# Antibody variants against a DUF2188 domain-containing protein

Target, a DUF2188 domain-containing protein: MTEIHYGVVRVAGRWRLIGQGLNLDSYDSRKAATRAALRLTSFASGLGVPVDLHVQDENGGLRRKRISLGGRA

Starting antibody Fv, numbered sequentially along each chain: VH: QVQLVQSGAEVKKPGSSVKVSCKAFGGFSPNFVISWVRQAPGQGLEWMGRINPFRGTTNYAQKFQGRVTLIADKSTNTAYMELSSLRSEDTAVYYCAGFEFPSPSEMKLIWGQGTMVTVSS VL: DIQMTQSPSSLSASVGDRVTITCRASQGIDGALAWYQQKPEKAPKSLIYAADTLQSGVPSRFSGSGSGTDFTLTISSLQPEDFATYYCQQVYSHRNTFGGGTKVEIK

Folding the sequences together gives this model.
Amino acid sequence: MTEIHYGVVRVAGRWRLIGQGLNLDSYDSRKAATRAALRLTSFASGLGVPVDLHVQDENGGLRRKRISLGGRA
Amino acid sequence: QVQLVQSGAEVKKPGSSVKVSCKAFGGFSPNFVISWVRQAPGQGLEWMGRINPFRGTTNYAQKFQGRVTLIADKSTNTAYMELSSLRSEDTAVYYCAGFEFPSPSEMKLIWGQGTMVTVSS
Amino acid sequence: DIQMTQSPSSLSASVGDRVTITCRASQGIDGALAWYQQKPEKAPKSLIYAADTLQSGVPSRFSGSGSGTDFTLTISSLQPEDFATYYCQQVYSHRNTFGGGTKVEIK
Repeated sequence: MTEIHYGVVRVAGRWRLIGQGLNLDSYDSRKAATRAALRLTSFASGLGVPVDLHVQDENGGLRRKRISLGGRA
Repeated sequence: QVQLVQSGAEVKKPGSSVKVSCKAFGGFSPNFVISWVRQAPGQGLEWMGRINPFRGTTNYAQKFQGRVTLIADKSTNTAYMELSSLRSEDTAVYYCAGFEFPSPSEMKLIWGQGTMVTVSS
Repeated sequence: DIQMTQSPSSLSASVGDRVTITCRASQGIDGALAWYQQKPEKAPKSLIYAADTLQSGVPSRFSGSGSGTDFTLTISSLQPEDFATYYCQQVYSHRNTFGGGTKVEIK
């Protein structure tokens, strides 16, 4: 399986989308970063590239986010 | 950036099959998928199916299930679309379209030049 | 399968006009929609992905909006090079589908 993994994580007071081969942005909130990440990864999944997204919670743990946009098997 | 080059135009008789090739210059990466889309003269775009060469998975449009076969040969970086039991309404330009994720600064399909298939008696 | 209904099927407009094209999905697709431009005898060109995000190099006069079932492509000030046919595509399901297309002609 060649799934690509991306993470929405907090770095130095800002939220970032971290992953291979992308220009990574910083966001003011987890909500904004997660929305941007879901749009990107779900669209890629809908075109046939399997992608996993993880979002850092309030305790610093990474939780796998279910991809709804184009993510149906 | 990958470039897709398709095989040349074909004239076929009803009831026969056609096999269109699509070579990926720049090669297949593990996250590269190929969609096939056709367009009959004066008509709109019609999605036929998709293949992921490295996963070996396919998805077909309901209309073409049972008549279309998508194949990829990783050793030659070439994808094939075979359509069987041809009818006159299968006359169309057939496109391959590649998608790779992540792609540098773009979330788009890379289109081949198209292959005209004419089905006539 | 998810049906995509585009309207209008064709339109005539003048340079400088604001043009709006709609695409309606038969069920919710959560914004998993792309827009394409196609000129005669050429392969389609990607314009917009994820309903509202412009591909790089696409002029800012193009914009997309919508979520769920109702989507629009807008050209804020039509230019001579924008006369083409436009298609939407849903990528929500494993069986993608295109809309029927909208031909934009010069008035």

All structures and binding effects here come from computation rather than measurement.

## Light CDR-L1 and CDR-L3

Q: What does light G31Y do in CDR-L1?

A: Predicted binding is about the same. Glycine has no steady contact, whereas tyrosine hydrogen-bonds to target R35 and packs against target R39. Heavy R55 and F101 also add contacts, with no net benefit. The starting design remains the current lead.

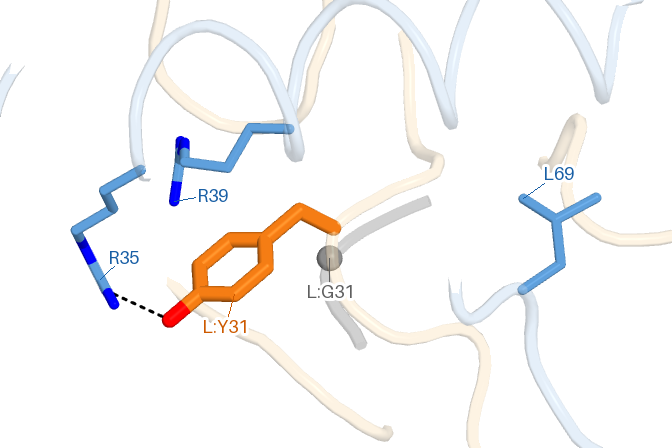
Light G31Y beside target R35, R39 and L69, with the old side chain gray, the new one orange and target residues blue. Here and below, any dashes link polar atoms that lie close in one sampled model; the discussion ignores those that don't recur across predictions.

Q: What about light D30Y, next door?

A: The predicted effect is neutral. Aspartate makes no lasting contact and tyrosine only grazes target R72, which suggests this position is too peripheral to matter much.

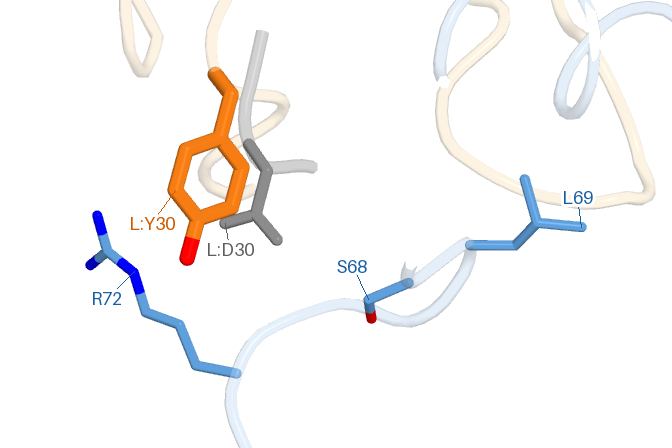
Light D30Y with target S68, L69 and R72.

Q: How does light N96R fare in CDR-L3?

A: This variant is far less likely to bind, by the model. Asparagine hydrogen-bonds to the backbone of G46, near the end of a target helix. Arginine yields no reliable pose, so its contacts are unknown. A long, charged side chain may simply not fit there.

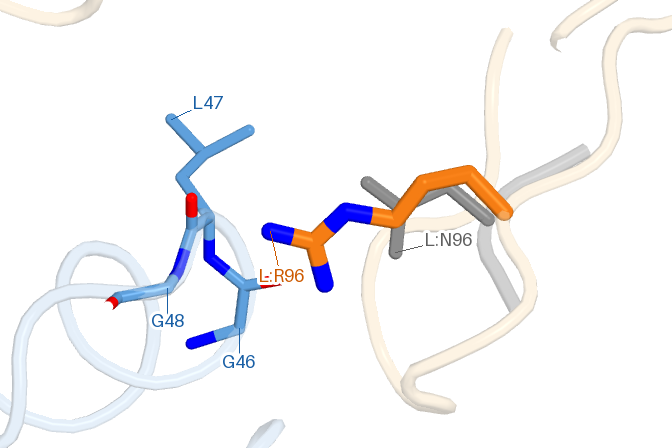
Light N96R laid onto the earlier design's pose, with target G46, L47 and G48.

## Heavy CDR-H3 and CDR-H1

Q: What follows from heavy P102Y in CDR-H3?

A: Expected affinity is essentially unchanged. Proline rests on target loop residues Q20 and G21. Tyrosine instead makes a backbone hydrogen bond to target Y6, while heavy P104 settles against target Y6 and L17. This looks like an even trade, and proline stays.

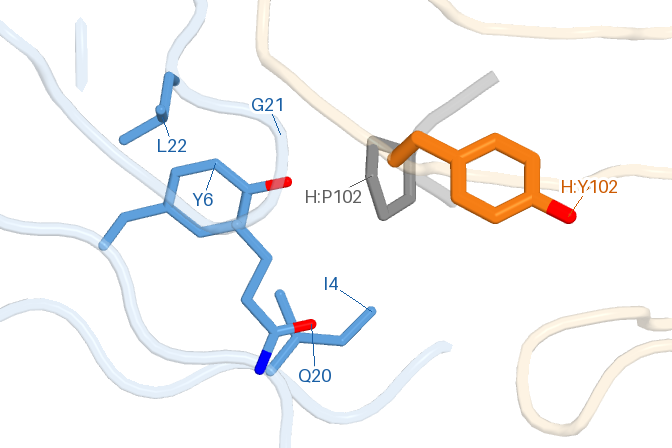
Heavy P102Y with target I4, Y6, Q20, G21 and L22.

Q: And heavy V33T in CDR-H1?

A: The swap is expected to enhance affinity. Valine packs against target V49, whereas threonine packs against target G48 and hydrogen-bonds to the backbone of target L47. Threonine keeps valine's branched shape but adds a hydroxyl, which probably suits the backbone exposed where the helix gives way to a loop. This variant becomes the current lead.

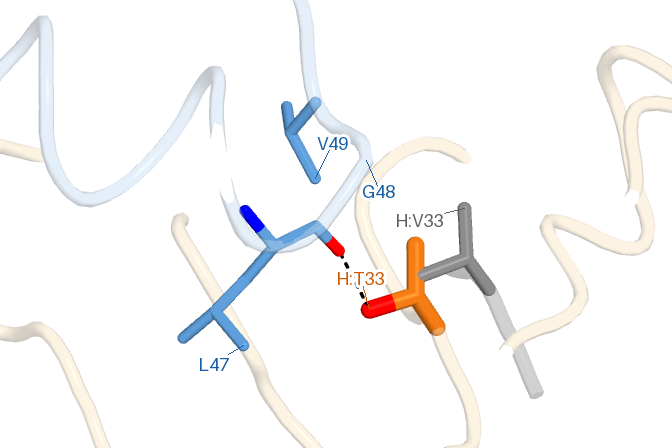
Heavy V33T with target L47, G48 and V49.

## The light chain along the target helix

Q: What happens with light T53I in CDR-L2?

A: Predicted binding holds level. Threonine only brushes target L40, and isoleucine packs against it. The hydrophobic pairing is reasonable but apparently adds little, so it is not kept.

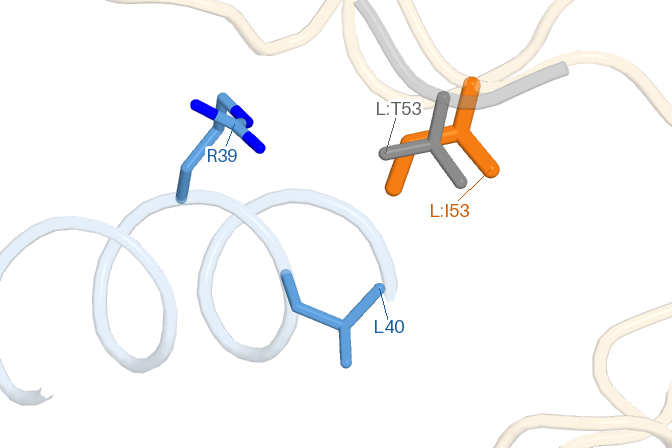
Light T53I with target R39 and L40.

Q: What is the effect of light V91E in CDR-L3?

A: Predicted binding is far weaker. Valine lies against target F43, G46 and L47, and with glutamate the model finds no dependable arrangement. The likely cause is the cost of burying a charge against this nonpolar surface.

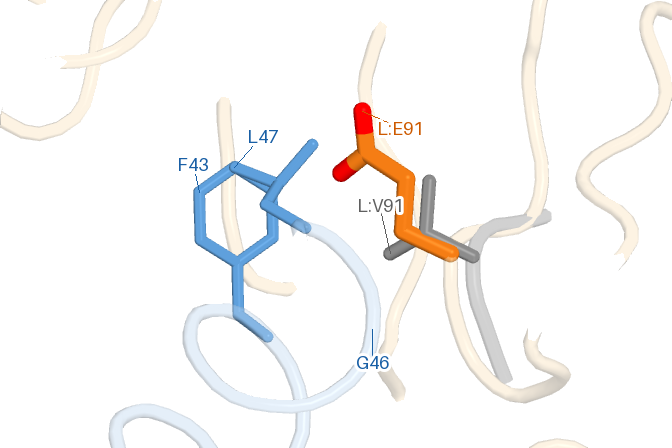
Light V91E with target F43, G46 and L47.

Q: How does light A50G in CDR-L2 compare?

A: The variant is about as likely to bind, by the model. Alanine packs against target R39, L40 and F43, while glycine offers a backbone hydrogen bond to R39. Heavy M107 also replaces heavy L109 against target F43. Gains and losses seem to cancel, and alanine stays.

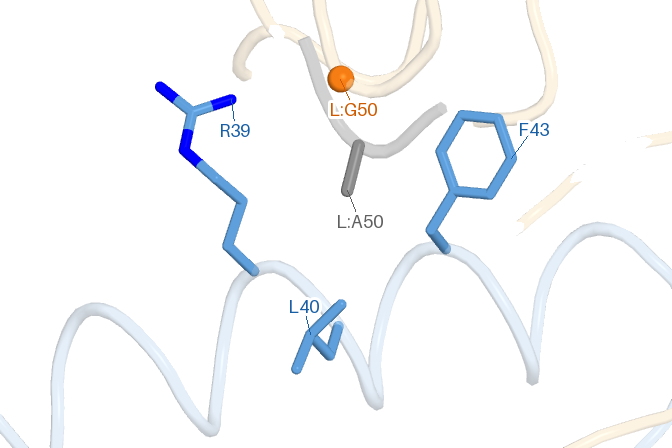
Light A50G with target R39, L40 and F43.

Q: What comes of light D52L in the same loop?

A: The predicted effect is positive. Aspartate forms a salt bridge with target R39, whereas leucine packs against that arginine. Light T53 gains a hydrogen bond to R39, light A32 meets target S42 and heavy M107 meets target F43, though light Y49 loses target L40.

An exposed salt bridge can be worth little because water competes for both charges. Covering arginine's hydrocarbon stem while a neighbor supplies the hydrogen bond may serve better. The swap joins heavy V33T in the current lead.

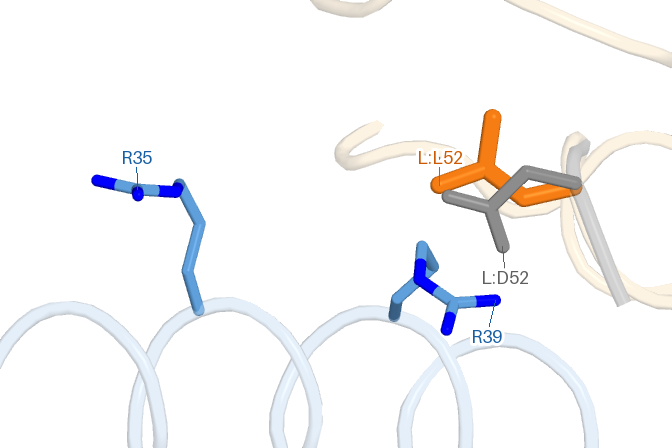
Light D52L with target R35 and R39.

Q: And light L52S at that position?

A: Serine is expected to reduce affinity. It hydrogen-bonds to target R39 in place of leucine's packing. Light A32 loses target S42, while light Y92 picks up target G70. Leucine outperforms both polar residues, suggesting that this position benefits more from nonpolar contact. It stays.

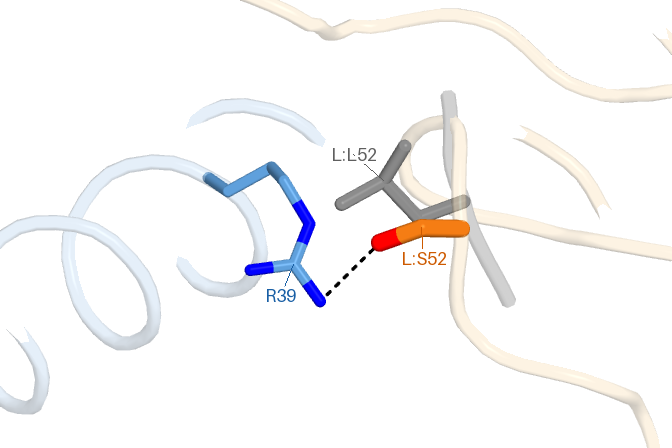
Light L52S with target R39.

## Heavy CDR-H2 and CDR-H3

Q: What does heavy N52V do in CDR-H2?

A: Predicted binding is weaker. Asparagine hydrogen-bonds to the backbone of target G48, while valine can only pack there. A new hydrogen bond from heavy R50 to the backbone of target L47 does not compensate. As at heavy 33, this stretch of backbone seems to prefer a polar partner.

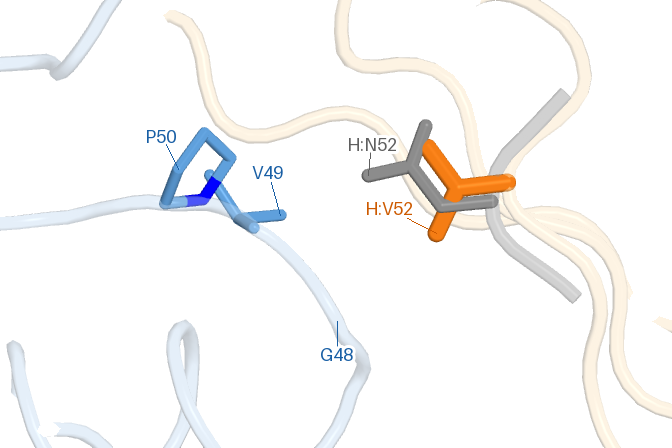
Heavy N52V with target G48, V49 and P50.

Q: How does heavy F99I fare in CDR-H3?

A: It is less likely to bind, by the model. Phenylalanine spans target F43, A44, L47 and V49, but isoleucine reaches only L47. Heavy F101 also loses target Y6 and V51, and light A32 loses target S42. The broad ring probably fills a space that a smaller, branched side chain cannot.

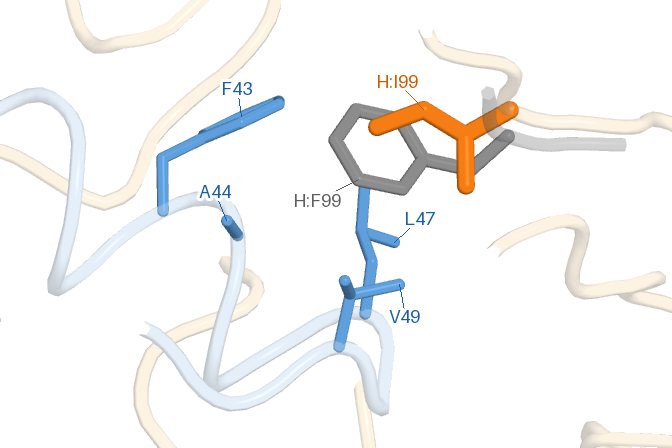
Heavy F99I with target F43, A44, L47 and V49.

## Around target F43 and R39

Q: What about light Y49L, in the framework?

A: Predicted binding is stronger. Tyrosine and leucine both pack against target F43, so the contacts do not explain the gain. The smaller residue might fit more comfortably. The current lead now carries this swap along with heavy V33T and light D52L.

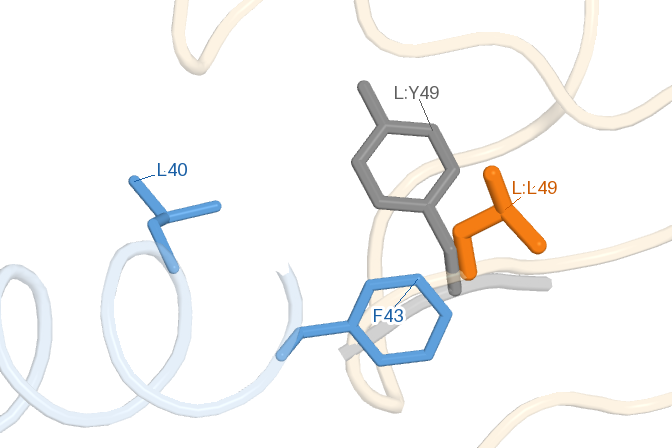
Light Y49L with target L40 and F43.

Q: What follows from heavy F99M?

A: The predicted effect is negative. Methionine keeps target F43 and L47 but gives up A44 and V49. Elsewhere contacts shift both ways: light N96 gains a hydrogen bond to the backbone of target G46, for example, while heavy R55 loses one to that of target T2. As with isoleucine, hydrophobicity without the ring's shape appears insufficient, and phenylalanine stays.

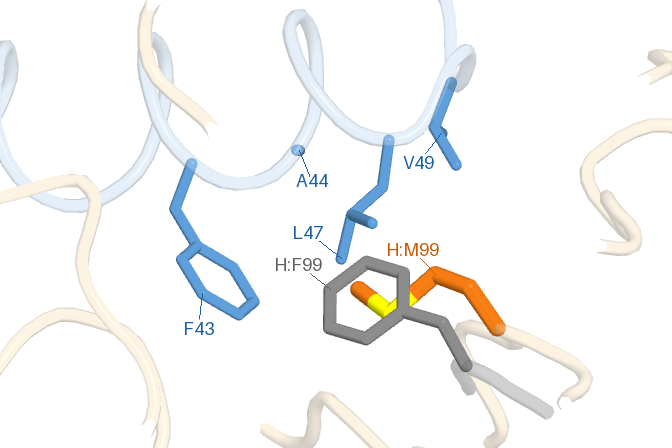
Heavy F99M with target F43, A44, L47 and V49.

Q: What does light G31Y do in the current lead?

A: Here it is expected to reduce affinity. Glycine just skims target R39, and tyrosine packs against it, without the earlier hydrogen bond to target R35. Heavy F101 gains target L40 and heavy P104 trades L40 for target L17, but heavy T33 loses its packing on target L47 and heavy R55 its bond to target T2. The swap was neutral in the starting design, so its effect seems to depend on the surrounding residues. It is not kept.

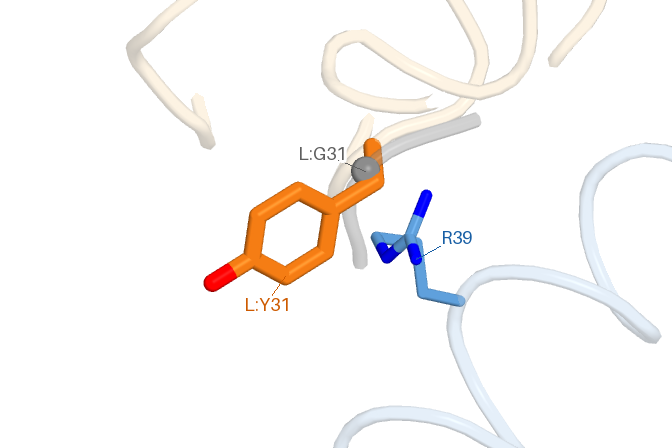
Light G31Y with target R39.

## What this target wants from a binder

The best design carries heavy V33T and light Y49L/D52L. Its predicted binding is far stronger than the starting design's, with moderate confidence in the modelled interface.

Its sequence: VH: QVQLVQSGAEVKKPGSSVKVSCKAFGGFSPNFTISWVRQAPGQGLEWMGRINPFRGTTNYAQKFQGRVTLIADKSTNTAYMELSSLRSEDTAVYYCAGFEFPSPSEMKLIWGQGTMVTVSS VL: DIQMTQSPSSLSASVGDRVTITCRASQGIDGALAWYQQKPEKAPKSLILAALTLQSGVPSRFSGSGSGTDFTLTISSLQPEDFATYYCQQVYSHRNTFGGGTKVEIK

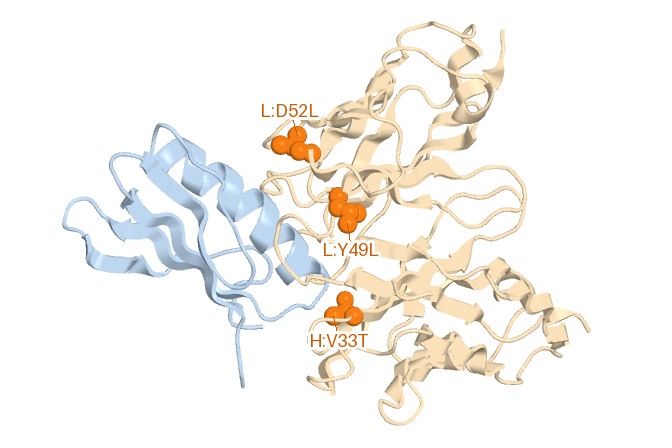
The whole final complex, with the target pale blue, the binder pale orange and side chains that differ from the start as orange spheres.

The predictions favor nonpolar cover for the target's helix face at L40, F43, A44 and L47. Heavy F99 and M107 and light A34, L49, A50 and V91 provide it, while heavy F101 extends it to target Y6, V49 and V51. An aromatic ring is preferred at heavy 99, and leucine over tyrosine at light 49.

Along the backbone of target G46 to G48, they favor hydrogen-bonding partners: compact threonine at heavy 33 and asparagine at heavy 52, accompanied by heavy R50. At target R39, they favor leucine packing from light 52, with a hydrogen bond from light T53 alongside.

They argue against glutamate at light 91, arginine at light 96, a nonpolar residue such as valine at heavy 52, and giving up the ring at heavy 99. Larger side chains at light 30, 31 and 53 or heavy 102 bring no predicted gain, even when they add contacts.